The target is an Ada DNA repair metal-binding domain-containing protein from bacteria, possibly just one domain of it: MTSPDPTPKLYQLVGPDGTRYSSPDKGTLGGYRKERRYGRLDCKAARRALATGRGYEQQRVFFADEAAAIAAGYRPCAVCMPEAYKAWKTKG

The starting binder is an antibody Fv: VH: EVQLVESGGGLVQPGGSLKLSCAASGFTFSEASVHWVRQASGKGLEWVGRIIAKENGYATAYAASMRGRLTISRDDSKNTAFLQMNSLKSDDTAMYYCVIRGDNPFSQWGQGTLVTVSS VL: DIVMTQSPLSLSVTPGEPASISCRSSQSVRASNGVSFLEWYLQKPGQSPQPLIYLASNRYSGVPDRFSGSGSGTDFTLKIIRVEAEDAGTYYCMQSLHLPFTFGQGTRLEIK

The site spans the target's Pro16–Asp17 loop, the strand through Arg20 and Tyr21, the Ala64–Asp65 loop and a helix bearing Ala67, Ala68, Ala71 and Ala72. Binder residues are prefixed H: (heavy) or L: (light) and numbered sequentially along each chain; target residues have no prefix. All structures and outcomes here are model predictions, untested by experiment.

## Trial 1: H:Gly102

H:Gly102, in CDR-H3, only grazes Thr19. How does H:p.Gly102Thr compare with the starting design?

Predicted affinity matches it closely. Threonine also just grazes Thr19, apparently adding little, while the H:Ile52–Ala72 and L:Asn33–Lys26 contacts disappear. Glycine stays.

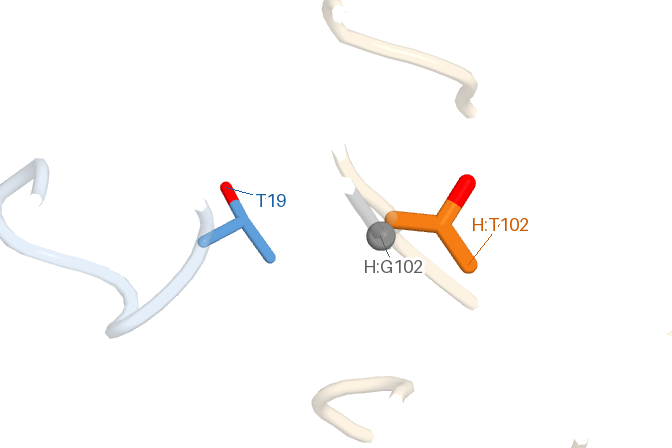
H:p.Gly102Thr beside Thr19, with the old side chain gray, the new one orange and target residues blue. Here and below, any dashes link polar atoms that lie close in one sampled model; some don't hold up in repeat predictions, and the text doesn't count them.

## Trial 2: L:Leu97

L:Leu97, in CDR-L3, rests against Ala68. Would L:p.Leu97Gln leave binding unaffected?

Yes, essentially, by prediction. Glutamine only brushes Pro16 and Asp65, and CDR-L1 trades some contacts for new ones with Tyr21 and Gly15, perhaps compensating. Leucine stays.

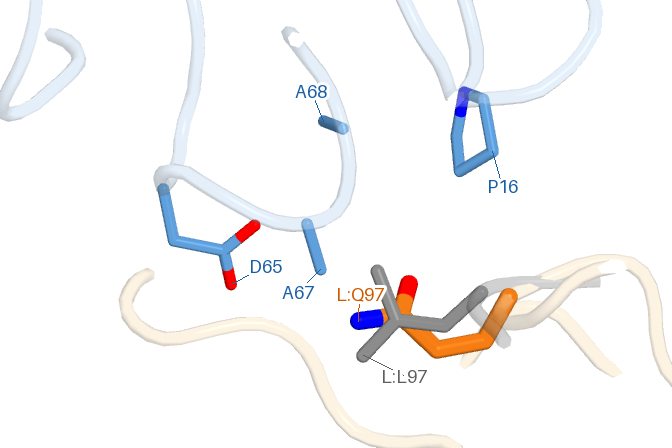
L:p.Leu97Gln with Pro16, Asp65, Ala67 and Ala68.

## Trial 3: L:Phe37

L:Phe37, in CDR-L1, lies against Pro16, Tyr21 and Ala64. What does L:p.Phe37Leu do?

It is expected to underperform the best design so far. Leucine retains only Tyr21, and although the heavy chain gains contacts with Asp17, it loses others with Gly18, Arg20 and Arg33. The broad ring probably spans a nonpolar patch that leucine cannot cover, and it stays.

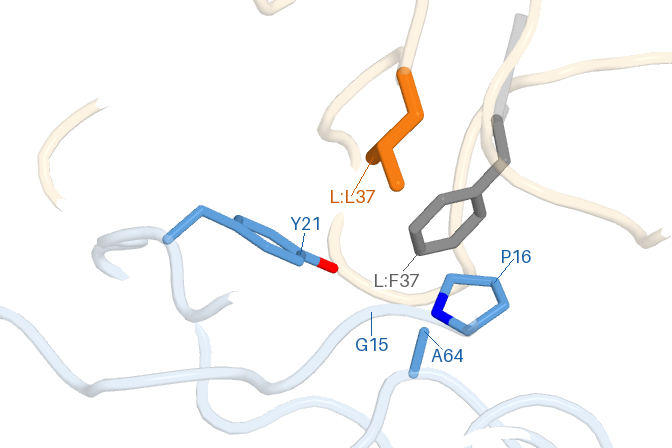
L:p.Phe37Leu with Gly15, Pro16, Tyr21 and Ala64.

## Trial 4: L:Ala31 and L:Leu97

L:Ala31, in CDR-L1, contacts Ala64 and Asp65, while L:Leu97 meets Ala68. How does combining L:p.Ala31Val and L:p.Leu97Val compare?

Predicted affinity falls short of the best design so far. L:Val31 keeps the same partners, L:Val97 contacts Pro16 instead, and L:Phe37 leaves Ala64. Branched side chains may fit awkwardly here, but neither replacement can be blamed individually. Both are dropped.

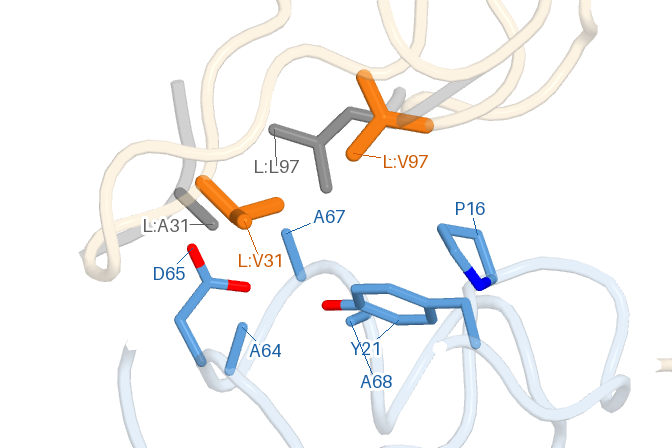
L:p.Ala31Val and L:p.Leu97Val with Pro16, Tyr21, Ala64, Asp65, Ala67 and Ala68.

## Trial 5: H:Ser33

H:Ser33, in CDR-H1, lightly touches Asp17 and Thr19. Is it true that H:p.Ser33Asn makes no difference?

Yes, modelled binding hardly moves. Asparagine hydrogen-bonds to the Asp17 backbone and contacts Gly18, but H:Ile52 loses Asp17, possibly cancelling the gain. Serine stays.

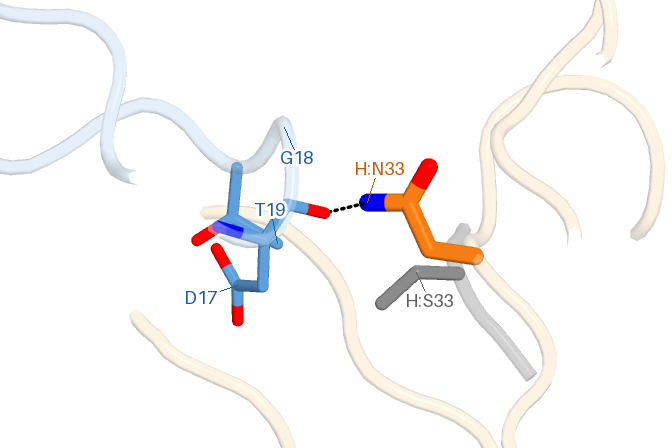
H:p.Ser33Asn with Asp17, Gly18 and Thr19.

## Trial 6: L:Phe101

L:Phe101, in CDR-L3, sits against Pro16. How does L:p.Phe101Ile affect the binder?

It probably matches the best design so far in predicted affinity. Isoleucine makes no lasting target contact, suggesting that this ring contributes little. Phenylalanine nonetheless stays.

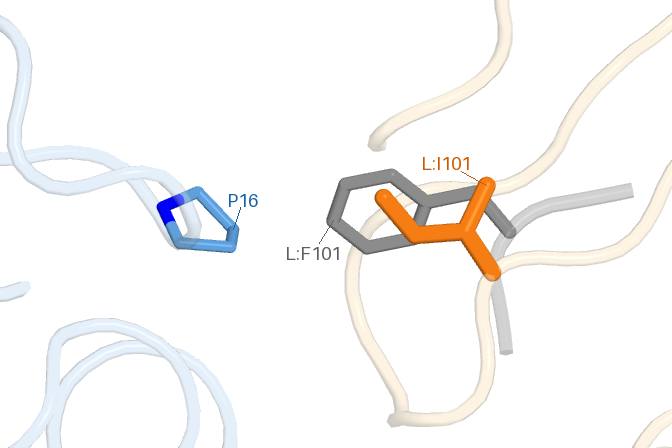
L:p.Phe101Ile beside Pro16.

## Trial 7: H:Ile52

H:Ile52, in CDR-H2, contacts Asp17 and Ala72. Where does H:p.Ile52Tyr stand against the best design so far?

Its predicted binding falls far short. The complex cannot be modelled reliably, so the new contacts are unknown. Tyrosine may be too bulky for the space between the target's loop and helix. Isoleucine stays.

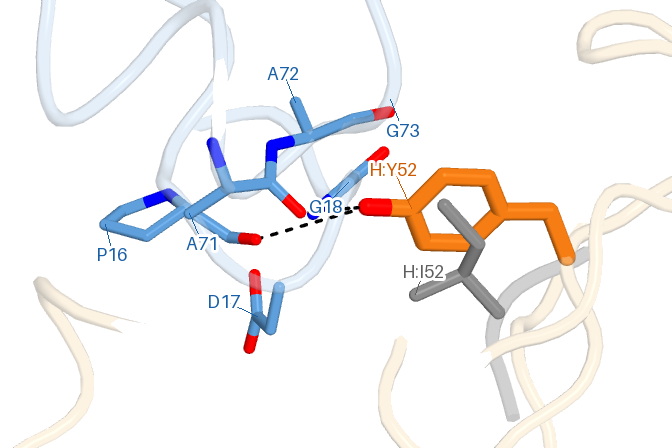
H:p.Ile52Tyr with Pro16, Asp17, Gly18, Ala71, Ala72 and Gly73.

## Trial 8: H:Glu55 and L:Ser32

H:Glu55, in CDR-H2, forms salt bridges with Arg20 and Arg33. L:Ser32, in CDR-L1, touches Asp65 and hydrogen-bonds to it through its own backbone. Would H:p.Glu55Thr with L:p.Ser32Lys leave binding unchanged?

No, predicted binding rises, and both are carried forward. H:Thr55 merely skims Arg33 and Arg36, while L:Lys32 keeps the Asp65 contacts and reaches Thr28. The lost salt bridges may have been worth little, as is common for exposed ones, but neither replacement can take sole credit.

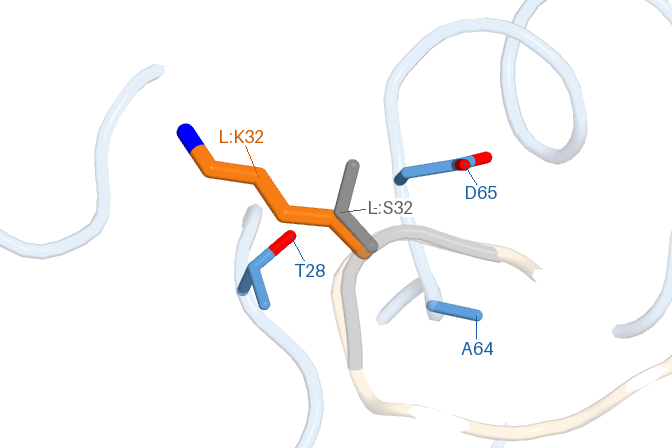
L:p.Ser32Lys with Thr28, Ala64 and Asp65.

## Trial 9: L:Ser96

L:Ser96, in CDR-L3, scarcely reaches Pro16. What is the effect of L:p.Ser96Asn?

It is expected to bind about as well as the best design so far. Asparagine is equally marginal to Pro16, which likely explains the tie. Serine stays.

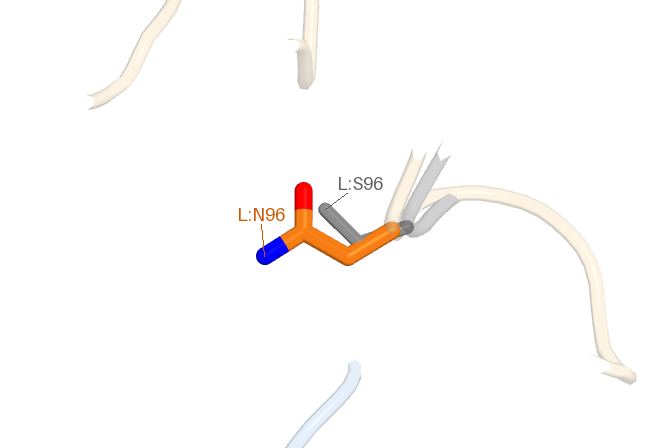
L:p.Ser96Asn, with no target residue close enough to be drawn.

## Trial 10: H:Pro105

H:Pro105, in CDR-H3, has no persistent target contact. How does H:p.Pro105Gln compare in affinity?

It is predicted to outperform the best design so far and is kept. Glutamine only brushes Tyr21; elsewhere, H:Ser33 gains a hydrogen bond to the Asp17 backbone as H:Ile52 loses that residue. Removing proline's backbone constraint may let the loop settle better.

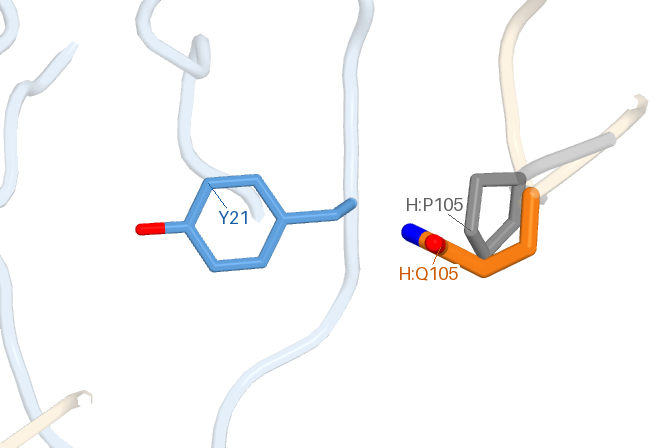
H:p.Pro105Gln beside Tyr21.

## Trial 11: H:His35

H:His35, in CDR-H1, makes slight contact with Asp17. Is binding indifferent to H:p.His35Arg?

No, computed binding rises, and arginine is carried forward. It forms a salt bridge with Asp17, against which H:Ser33 and H:Ile52 now pack, although H:Ser33 and H:Asn56 lose hydrogen bonds. A longer, reliably positive side chain probably suits this carboxylate better than histidine does.

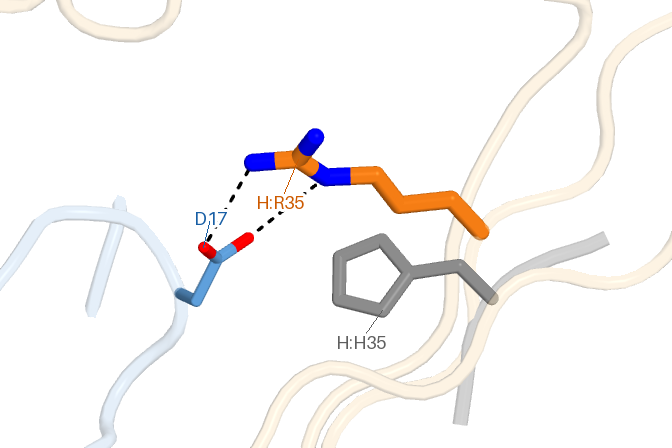
H:p.His35Arg beside Asp17.

## Trial 12: H:Thr55

H:Thr55 skims Arg33 and Arg36. What does H:p.Thr55Leu change?

Predicted affinity stays near that of the best design so far. Leucine lies against Arg33, but H:Asn56 loses a hydrogen bond to the Ala72 backbone, perhaps offsetting it. Threonine stays.

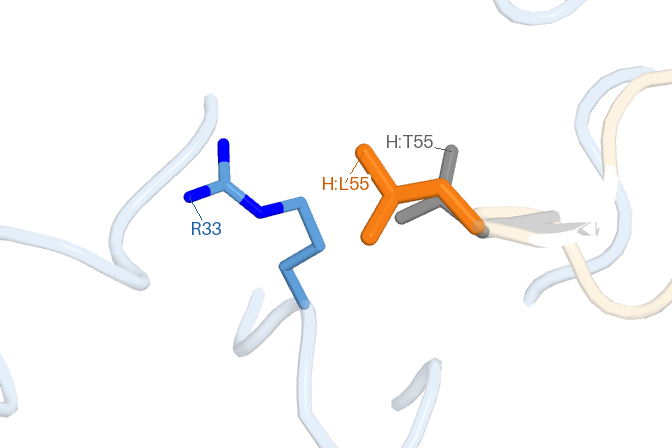
H:p.Thr55Leu beside Arg33.

## Trial 13: L:Leu97

L:Leu97 now contacts both Ala67 and Ala68. How does L:p.Leu97Thr measure up?

It closely matches the best design so far in modelled affinity. Threonine just reaches Ala67, and L:Ala31 loses Ala64 and Asp65. As with glutamine, leucine's packing seems dispensable, though leucine stays.

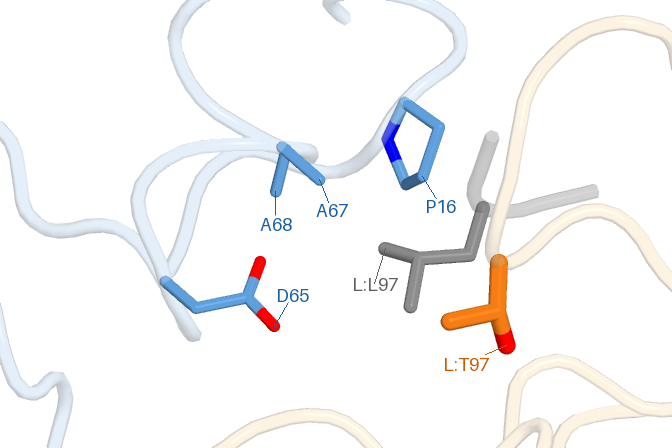
L:p.Leu97Thr with Pro16, Asp65, Ala67 and Ala68.

## Trial 14: H:Ser33

H:Ser33 now sits against Asp17. Would H:p.Ser33Leu leave binding unaffected?

No, predicted binding drops. Leucine also contacts Asp17, but H:Arg101 no longer packs there and the H:Gly102 backbone loses its hydrogen bond to Thr19. Since asparagine is tolerated in an earlier design, a bulky nonpolar group may be what disturbs this charged cluster. Serine stays.

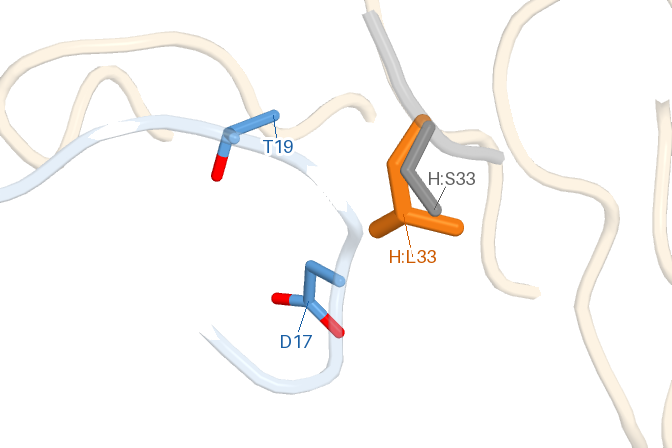
H:p.Ser33Leu with Asp17 and Thr19.

## Trial 15: L:Lys32

L:Lys32 touches Asp65 and bonds to it through the backbone. How does the charge reversal L:p.Lys32Glu affect the binder?

It probably matches the best design so far in predicted binding. Glutamate preserves both interactions, as serine does, suggesting that the backbone matters more than the charge. Lysine stays.

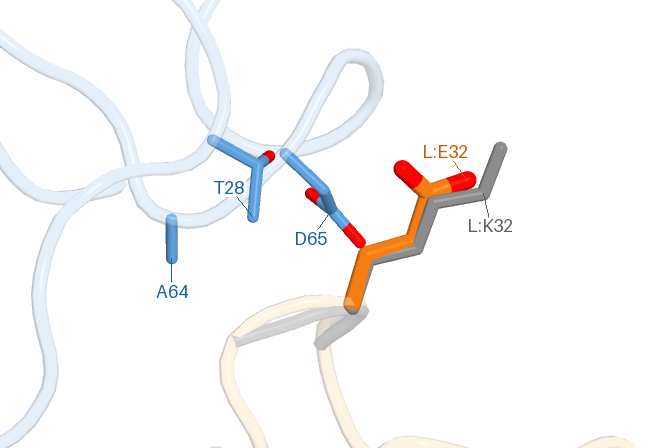
L:p.Lys32Glu with Thr28, Ala64 and Asp65.

## Trial 16: H:Gln105

H:Gln105 brushes Tyr21. How does H:p.Gln105Ile compare with the best design so far?

Expected affinity is about the same. Isoleucine packs against Tyr21 without evident benefit, supporting the idea that the earlier gain comes from removing proline. Glutamine stays.

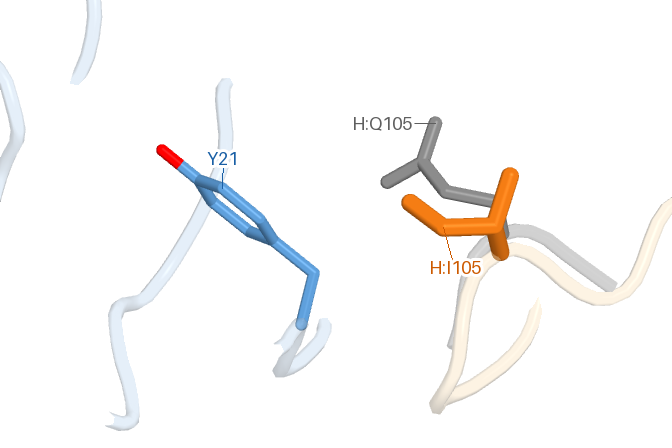
H:p.Gln105Ile beside Tyr21.

## What does this target want from a binder?

The best design overall comes from trial 11 and carries H:p.His35Arg, H:p.Glu55Thr, H:p.Pro105Gln and L:p.Ser32Lys. It is predicted to bind far better than the start, with a confidently modelled interface: VH: EVQLVESGGGLVQPGGSLKLSCAASGFTFSEASVRWVRQASGKGLEWVGRIIAKTNGYATAYAASMRGRLTISRDDSKNTAFLQMNSLKSDDTAMYYCVIRGDNQFSQWGQGTLVTVSS VL: DIVMTQSPLSLSVTPGEPASISCRSSQSVRAKNGVSFLEWYLQKPGQSPQPLIYLASNRYSGVPDRFSGSGSGTDFTLKIIRVEAEDAGTYYCMQSLHLPFTFGQGTRLEIK

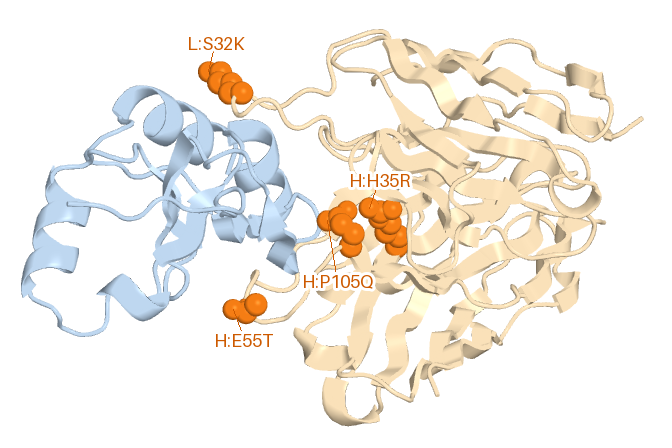
The whole final complex, target pale blue and binder pale orange, with side chains that differ from the start as orange spheres.

The predictions favor positive charge around Asp17, supplied by H:Arg35 and H:Arg101, with a small or polar neighbor at H:33. They also favor an aromatic ring at L:37 across Pro16, Tyr21 and Ala64, a compact hydrophobic residue at H:52, and a non-proline residue at H:105.

H:Arg50 bonds to the Pro16 and Ala71 backbones, H:Asp103 pairs with Arg20, and H:Asn104 bonds to that arginine backbone to backbone. These contacts appear in both the starting and final models, but no trial replaces those residues. Positions H:55, H:102, L:32, L:96, L:97 and L:101 appear more forgiving.

The models argue against tyrosine at H:52, leucine at H:33 or L:37, and valines together at L:31 and L:97.